# Designing a minibinder against a Bacillales JAB domain protein

This site asks a binder to cover aromatic side chains and exposed loop backbone while accommodating the acidic and basic residues around them. The target is a JAB domain-containing protein from Bacillales, possibly just one domain of it, and the binder is a 92-residue helical miniprotein. All structures and outcomes here are predictions; nobody has measured binding.

Target: MIPIVRVTLKPENYIMQNENYIFGCEEAAPIFIEEISECAREVISMICLNAQNEILNYSVISLGKVDKVSVDYNVLLTTALLSCAKFIIIGHNHPSNNLKPSQVDIDTTKNIGKLCKIVDVELLDSLIVTPEKKWLSIRSYIKNKGDKFNV

Starting binder: SRLYLDDLPEEERAARLRPFFRGMAERAGDARRFLERARPLSRYLENDPEEAARVIEREADDADFRAVFRILRGFPTEAARVLSEEYDRTFG

Backbone model:
């Protein structure tokens, strides 16, 4: 007997907001601010987009952990691929209100970008959000230092 | 840096914008009317800021049009060209 299977994503909740598309960090930032900026622990989450830059979904990738395991690449990839995402945007909060990316934040962003490119997904940006409702684009931060973000 | 298309060469930006405009037109209840409303916006933004403001206010509840305005402000000549090409492909 051979099982016939279908793998799908099941929504568990909904975000209410007015934008269908994300073309820049100014559209993405309010979503991350509303969902994770006030979390007491670091949370990493992701927006999946299709080839027309339409928002497909939002998901939590990693909840704050005591042991420094920061990104669950299996959850990230499974979610992006099952969403049929062409683009993703990731974000995480800094409970400290410090917007400056750490070197770990920058390296993690670059590693996710490389991984996504292998599976034909493009990481558009990585955002940091704070309890004060401020945000920083790591893409912009890297570019302002004269480096390239995407590869 | 405000738009994620900023880093791309012009040909790659056009390749990204074409499916965007095509998808919007296909989802519209009247693809011709959508493209006809969208095409003159670049001229209004350049030449008639009062008319641009009236159209923006009139279309403020339409997320597709808000996205068109953001793109046309970022890449007015290029986005207008791609939008016209999509109109001509569909109705030319």
């Amino acid at each position: 007997m051979i099982p016939i299977v279908r793998v799908t994503l099941k929504p568990e909740n909904y975000i209410m907001q007015n934008e269908n598309y994300i073309f820049g960090c100014e559209e993405a930032a309010p979503i991350f601010i509303e969902e994770i900026s006030e979390c007491a622990r670091e949370v990493i989450s992701m927006i999946c987009l299709n080839a027309q830059n339409e928002i497909l979904n939002y998901s939590v990738i990693s909840l704050g952990k005591v042991d420094k395991v920061s990104v669950d690449y299996n959850v990230l990839l499974t979610t992006a691929l099952l969403s049929c995402a062409k683009f993703i945007i990731i974000g995480h909060n800094h409970p400290s209100n410090n917007l400056k990316p750490s070197q770990v934040d920058i390296d993690t962003t670059k590693n996710i970008g490389k991984l996504c490119k292998i599976v034909d997904v493009e990481l558009l940006d990585s955002l940091i959000v704070t309890p004060e409702k401020k945000w920083l684009s790591i893409r912009s931060y890297i570019k302002n230092k004269g480096d390239k973000f995407n590869v | 840096s405000r738009l994620y298309l900023d880093d791309l060469p012009e040909e790659e930006r056009a390749a990204r914008l074409r499916p965007f405009f095509r998808g919007m037109a296909e989802r519209a209840g009247d693809a011709r009317r959508f493209l006809e409303r969208a095409r003159p916006l670049s001229r209004y933004l350049e030449n008639d800021p009062e008319e641009a403001a009236r159209v923006i206010e009139r279309e403020a509840d339409d997320a597709d049009f808000r996205a068109v305005f953001r793109i046309l402000r970022g890449f007015p000549t290029e986005a207008a060209r791609v939008l016209s090409e999509e109109y001509d492909r569909t109705f030319g």

Every mutation is in the binder, and each round builds on the incumbent, the best design so far.

## Round 1: F20Y and R66E

This pair is predicted to destabilize the complex severely. In the incumbent, helix 1 residue F20 rests against target Y21 and F23, while R66 in helix 4 pairs with target E19 and hydrogen-bonds to the N18 backbone. Charge reversal could turn that attraction into repulsion, but the variant has no reliable pose to check.

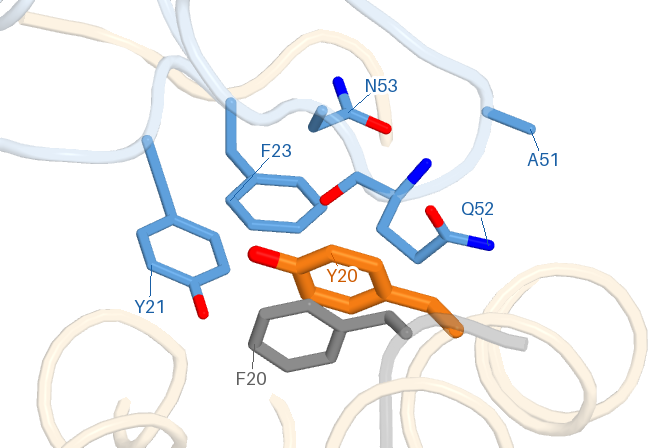
F20Y overlaid on the earlier pose near target Y21, F23 and Q52, with the old side chain gray, the new one orange and target residues blue. These views use one predicted model apiece and draw its polar contacts as dashes; a bond that most other predictions lack is treated as absent in the text.

## Round 2: S1T and F20Y

Predicted affinity is far lower than the incumbent's. S1 only grazes the target, and the variant again cannot be placed confidently. Since F20Y recurs, I suspect its hydroxyl fits poorly beside the target's aromatic rings, though it is never tested alone.

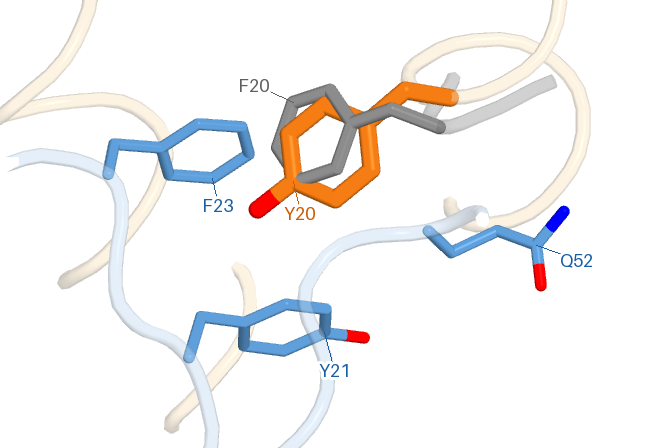
F20Y with target Y21, F23 and Q52.

## Round 3: Y4F and D7G

The variant's modelled affinity decreases, and its pose is uncertain. Both residues sit in the binder's N-terminal loop. Y4 hydrogen-bonds to target D125 and the C25 backbone, and D7 forms salt bridges with target R139 and K143. Losing the hydroxyl, the carboxylate or both could loosen this loop.

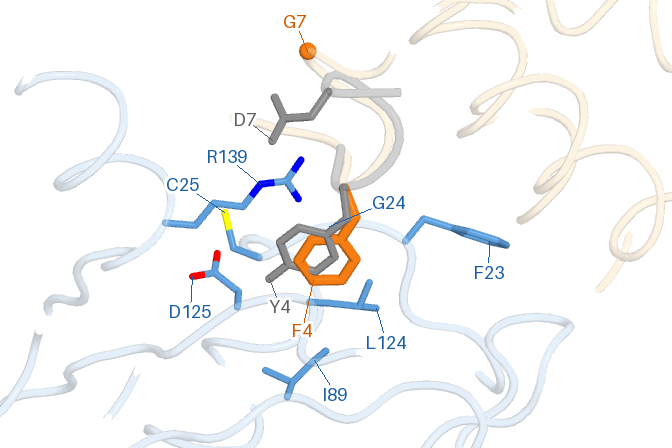
Y4F and D7G, with target F23, C25, D125 and R139.

## Round 4: R16L and A67S

This variant is expected to bind more weakly than the incumbent. R16 in helix 1 lies against target F87 and pairs with E122, a charge interaction leucine cannot supply. Serine adds polarity where A67 in helix 4 meets target Y21. Without a dependable pose, either could be responsible.

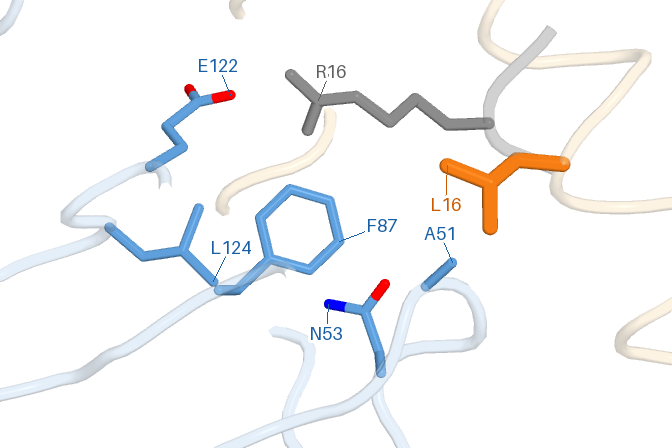
R16L with target F87, E122 and L124.

## Round 5: D7L and M24E

There is reason to expect much weaker binding from this pair. Leucine removes the charge facing target R139 and K143, while glutamate introduces one where helix 1 residue M24 covers target Y21. Both look like chemical mismatches, although no trustworthy pose emerges.

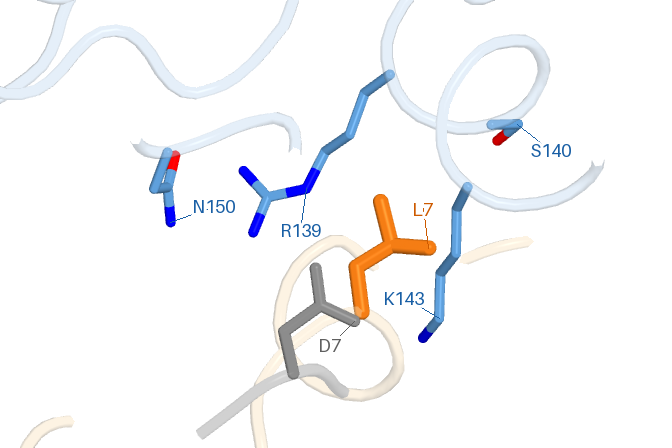
D7L with target R139, S140 and K143.

## Round 6: R2Y and D7W

Predicted affinity drops sharply. Neutral aromatics cannot reproduce the loop's salt bridges, from R2 to target E26 and from D7 to target R139 and K143. That is a plausible cost, but the new arrangement is unresolved.

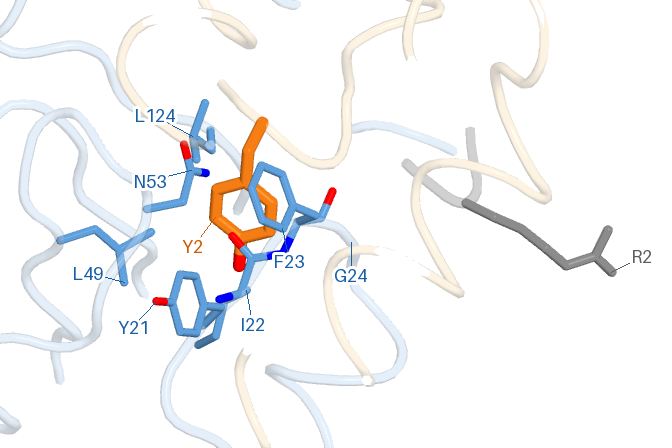
R2Y overlaid on the earlier pose, with target Y21, I22, F23 and G24.

## Round 7: L3Y and F75Y

These mutations greatly stabilize the modelled complex, and both carry forward. Y3 keeps leucine's packing on target F23 and adds a hydrogen bond to target E27, so tyrosine seems suited to this boundary between aromatic and acidic surface. Loop position 75 makes no steady contact with either side chain, though its contribution cannot be excluded.

Elsewhere, binder P19 and F20 engage target Q52 and binder A67 reaches target F23, while Y4 loses its packing on target I89 and its backbone bond to R139.

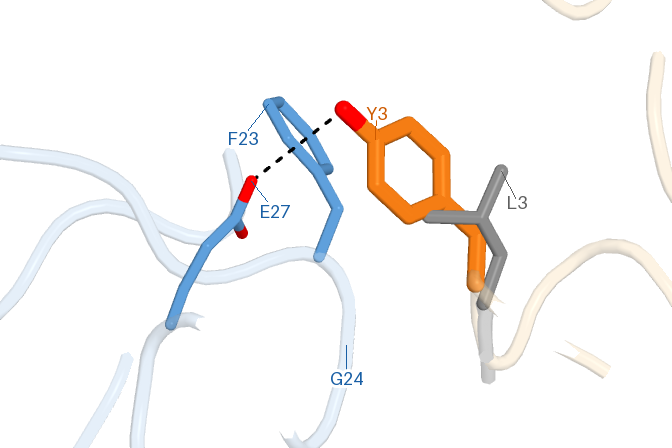
L3Y with target F23, G24 and E27.

## Round 8: G23R and R70Y

Computed affinity is lower than the incumbent's. In helix 1, G23 hardly reaches target Q52, whereas R23 gains a salt bridge to target E54. In helix 4, Y70 spreads over target F23, G24, E26 and E27 but gives up arginine's salt bridges to target E19 and E27. The binder's R16 also loses target E122, and Y3 leaves target F23. The new contacts apparently fail to compensate.

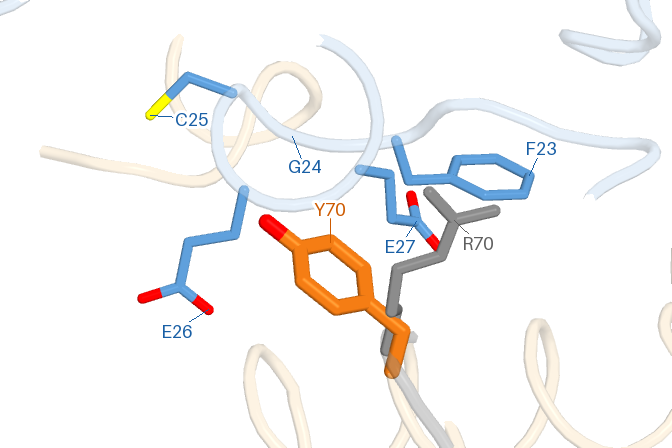
R70Y with target F23, G24, E26 and E27, the old binder overlaid on the new pose.

## Round 9: P19D and T90L

Predicted affinity increases, making this the new incumbent. D19 in helix 1 keeps proline's backbone hydrogen bond to target Q52, and position 90 in helix 5 has no lasting target contact before or after. Binder M24 now touches target Q52, and binder R70 bonds to the target Y21 backbone. However, binder R27 loses its bond to that tyrosine, and binder D64 approaches the like-charged target E54. These mixed changes do not clearly explain the gain.

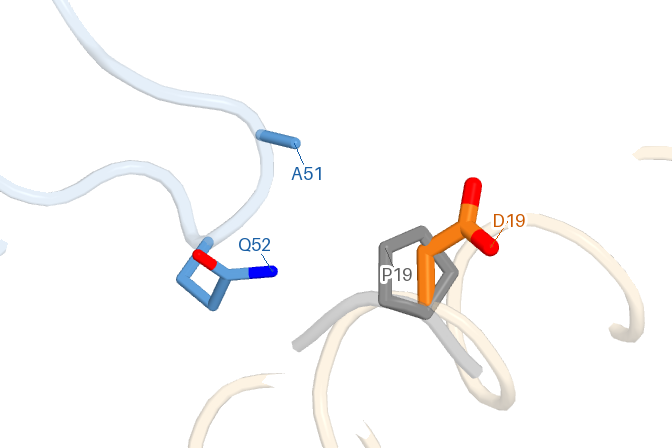
P19D with target A51 and Q52.

## Round 10: Y4L and R16L

The variant is predicted to bind far more weakly, with no credible pose. Y4 normally nestles among target F23, G24, C25, L124, D125 and R139. Leucine offers neither its ring nor its hydroxyl, and R16L again removes the partner for target E122. Hydrophobicity alone seems insufficient for this pair of positions.

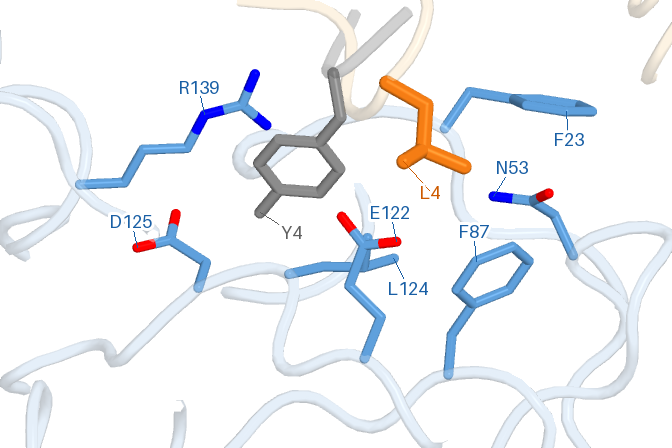
Y4L with target F23, L124, D125 and R139.

## Round 11: D7W and G23Q

Expect weaker binding here, according to the prediction. W7 lies against target R139 and K143 but loses aspartate's salt bridges. Q23 makes fuller contact with target Q52, while binder D19 loses its backbone bond to that residue. Packing may be a poor exchange for these polar interactions.

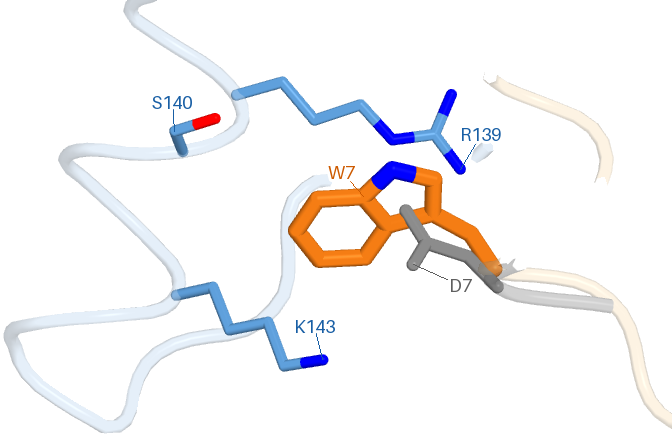
D7W with target R139, S140 and K143.

## Round 12: F20Q and A67L

Modelled affinity falls steeply. Q20 still touches target F23 and Q52 and adds a bond to the Q52 backbone, and L67 retains alanine's contacts with target Y21 and F23. Yet the N-terminal loop rearranges, gaining backbone bonds as Y3 loses target F23 and E27. Binder D19 also loses its bond to target Q52. Removing a ring or crowding alanine's space could shift the fit.

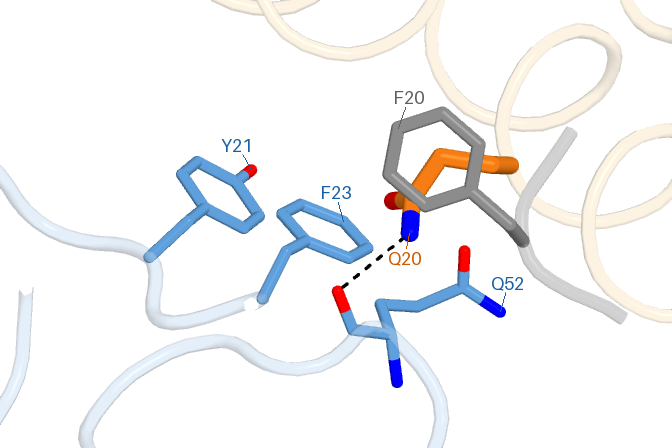
F20Q with target Y21, F23 and Q52.

## Round 13: D19E and P40A

This pair is predicted to stabilize the complex, and both mutations are kept. Binder E19 preserves the backbone bond to target Q52, adds a side-chain hydrogen bond to it and packs against target A51. The extra methylene plausibly supplies the reach. Position 40 in helix 2 makes no steady contact either way, but an indirect effect remains possible.

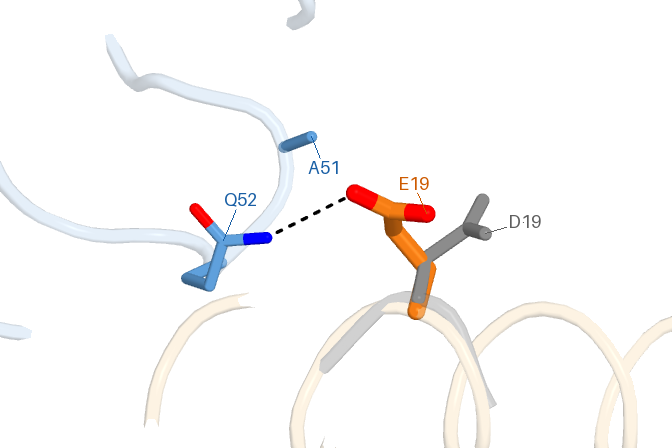
D19E with target A51 and Q52.

## Round 14: Y4D and G23K

Predicted affinity is far below the incumbent's, and the pose is unreliable. Aspartate removes the Y4 ring and would bring negative charge toward target D125. Lysine adds bulk where binder G23 skims target Q52. Every replacement at either position has accompanied a loss, though always alongside another mutation.

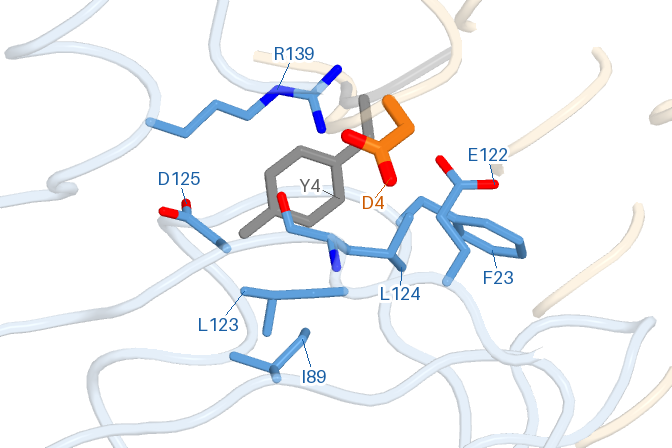
Y4D overlaid on the earlier pose, with target F23, L124, D125 and R139.

## Round 15: D7E and I71F

The variant's computed affinity decreases greatly. E7 keeps the salt bridges to target R139 and K143, and F71 in helix 4 touches target F23 as isoleucine did. Binder R27 regains its bond to target Y21, while binder E19 loses its side-chain bond to target Q52. Added bulk might strain the fit, but the contacts do not explain so large a loss.

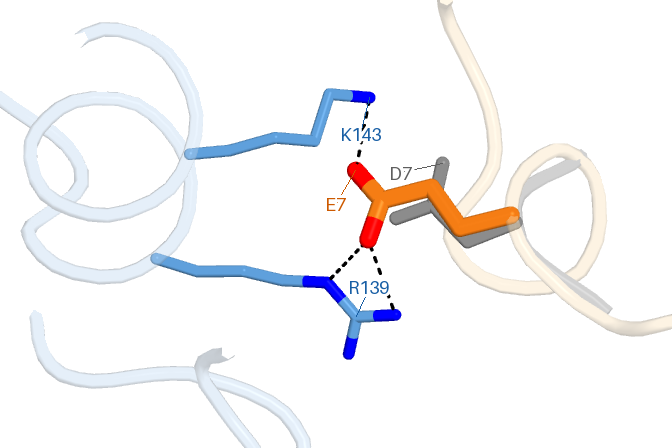
D7E with target R139 and K143.

## What this target wants from a binder

The best design comes from round 13 and carries L3Y, P19E, P40A, F75Y and T90L. It has a confidently modelled interface and is predicted to bind far better than the start.

Final binder: SRYYLDDLPEEERAARLREFFRGMAERAGDARRFLERARALSRYLENDPEEAARVIEREADDADFRAVFRILRGYPTEAARVLSEEYDRLFG

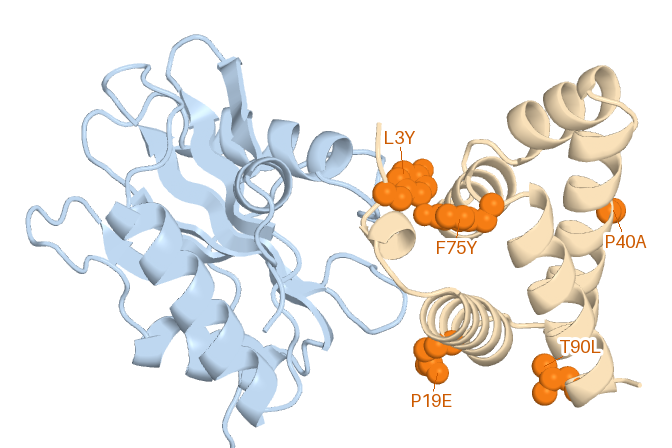
The final complex, with the target pale blue, the binder pale orange and side chains that differ from the start as orange spheres.

The predictions favor a nonpolar cover for target Y21 and F23, supplied by binder Y3, F20, M24, A67 and I71. Y3's hydrogen bond to target E27 is not evident in the final model, but its packing persists. Binder Y4 appears to anchor the loop through its ring, its hydroxyl and backbone pairing with target F23.

Around this core, they favor matched charges: binder D7 facing target R139 and K143, R16 facing E122, R27 facing E54, R66 facing E19, and R70 facing E19 and E27. At binder position 19, glutamate suits target A51 and Q52.

They disfavor replacing Y4, adding polarity at binder positions 20, 24 or 67, giving up salt bridges for packing, and enlarging binder positions 7, 23, 67 or 71. Because every round changes two residues, these preferences for individual positions remain inferences.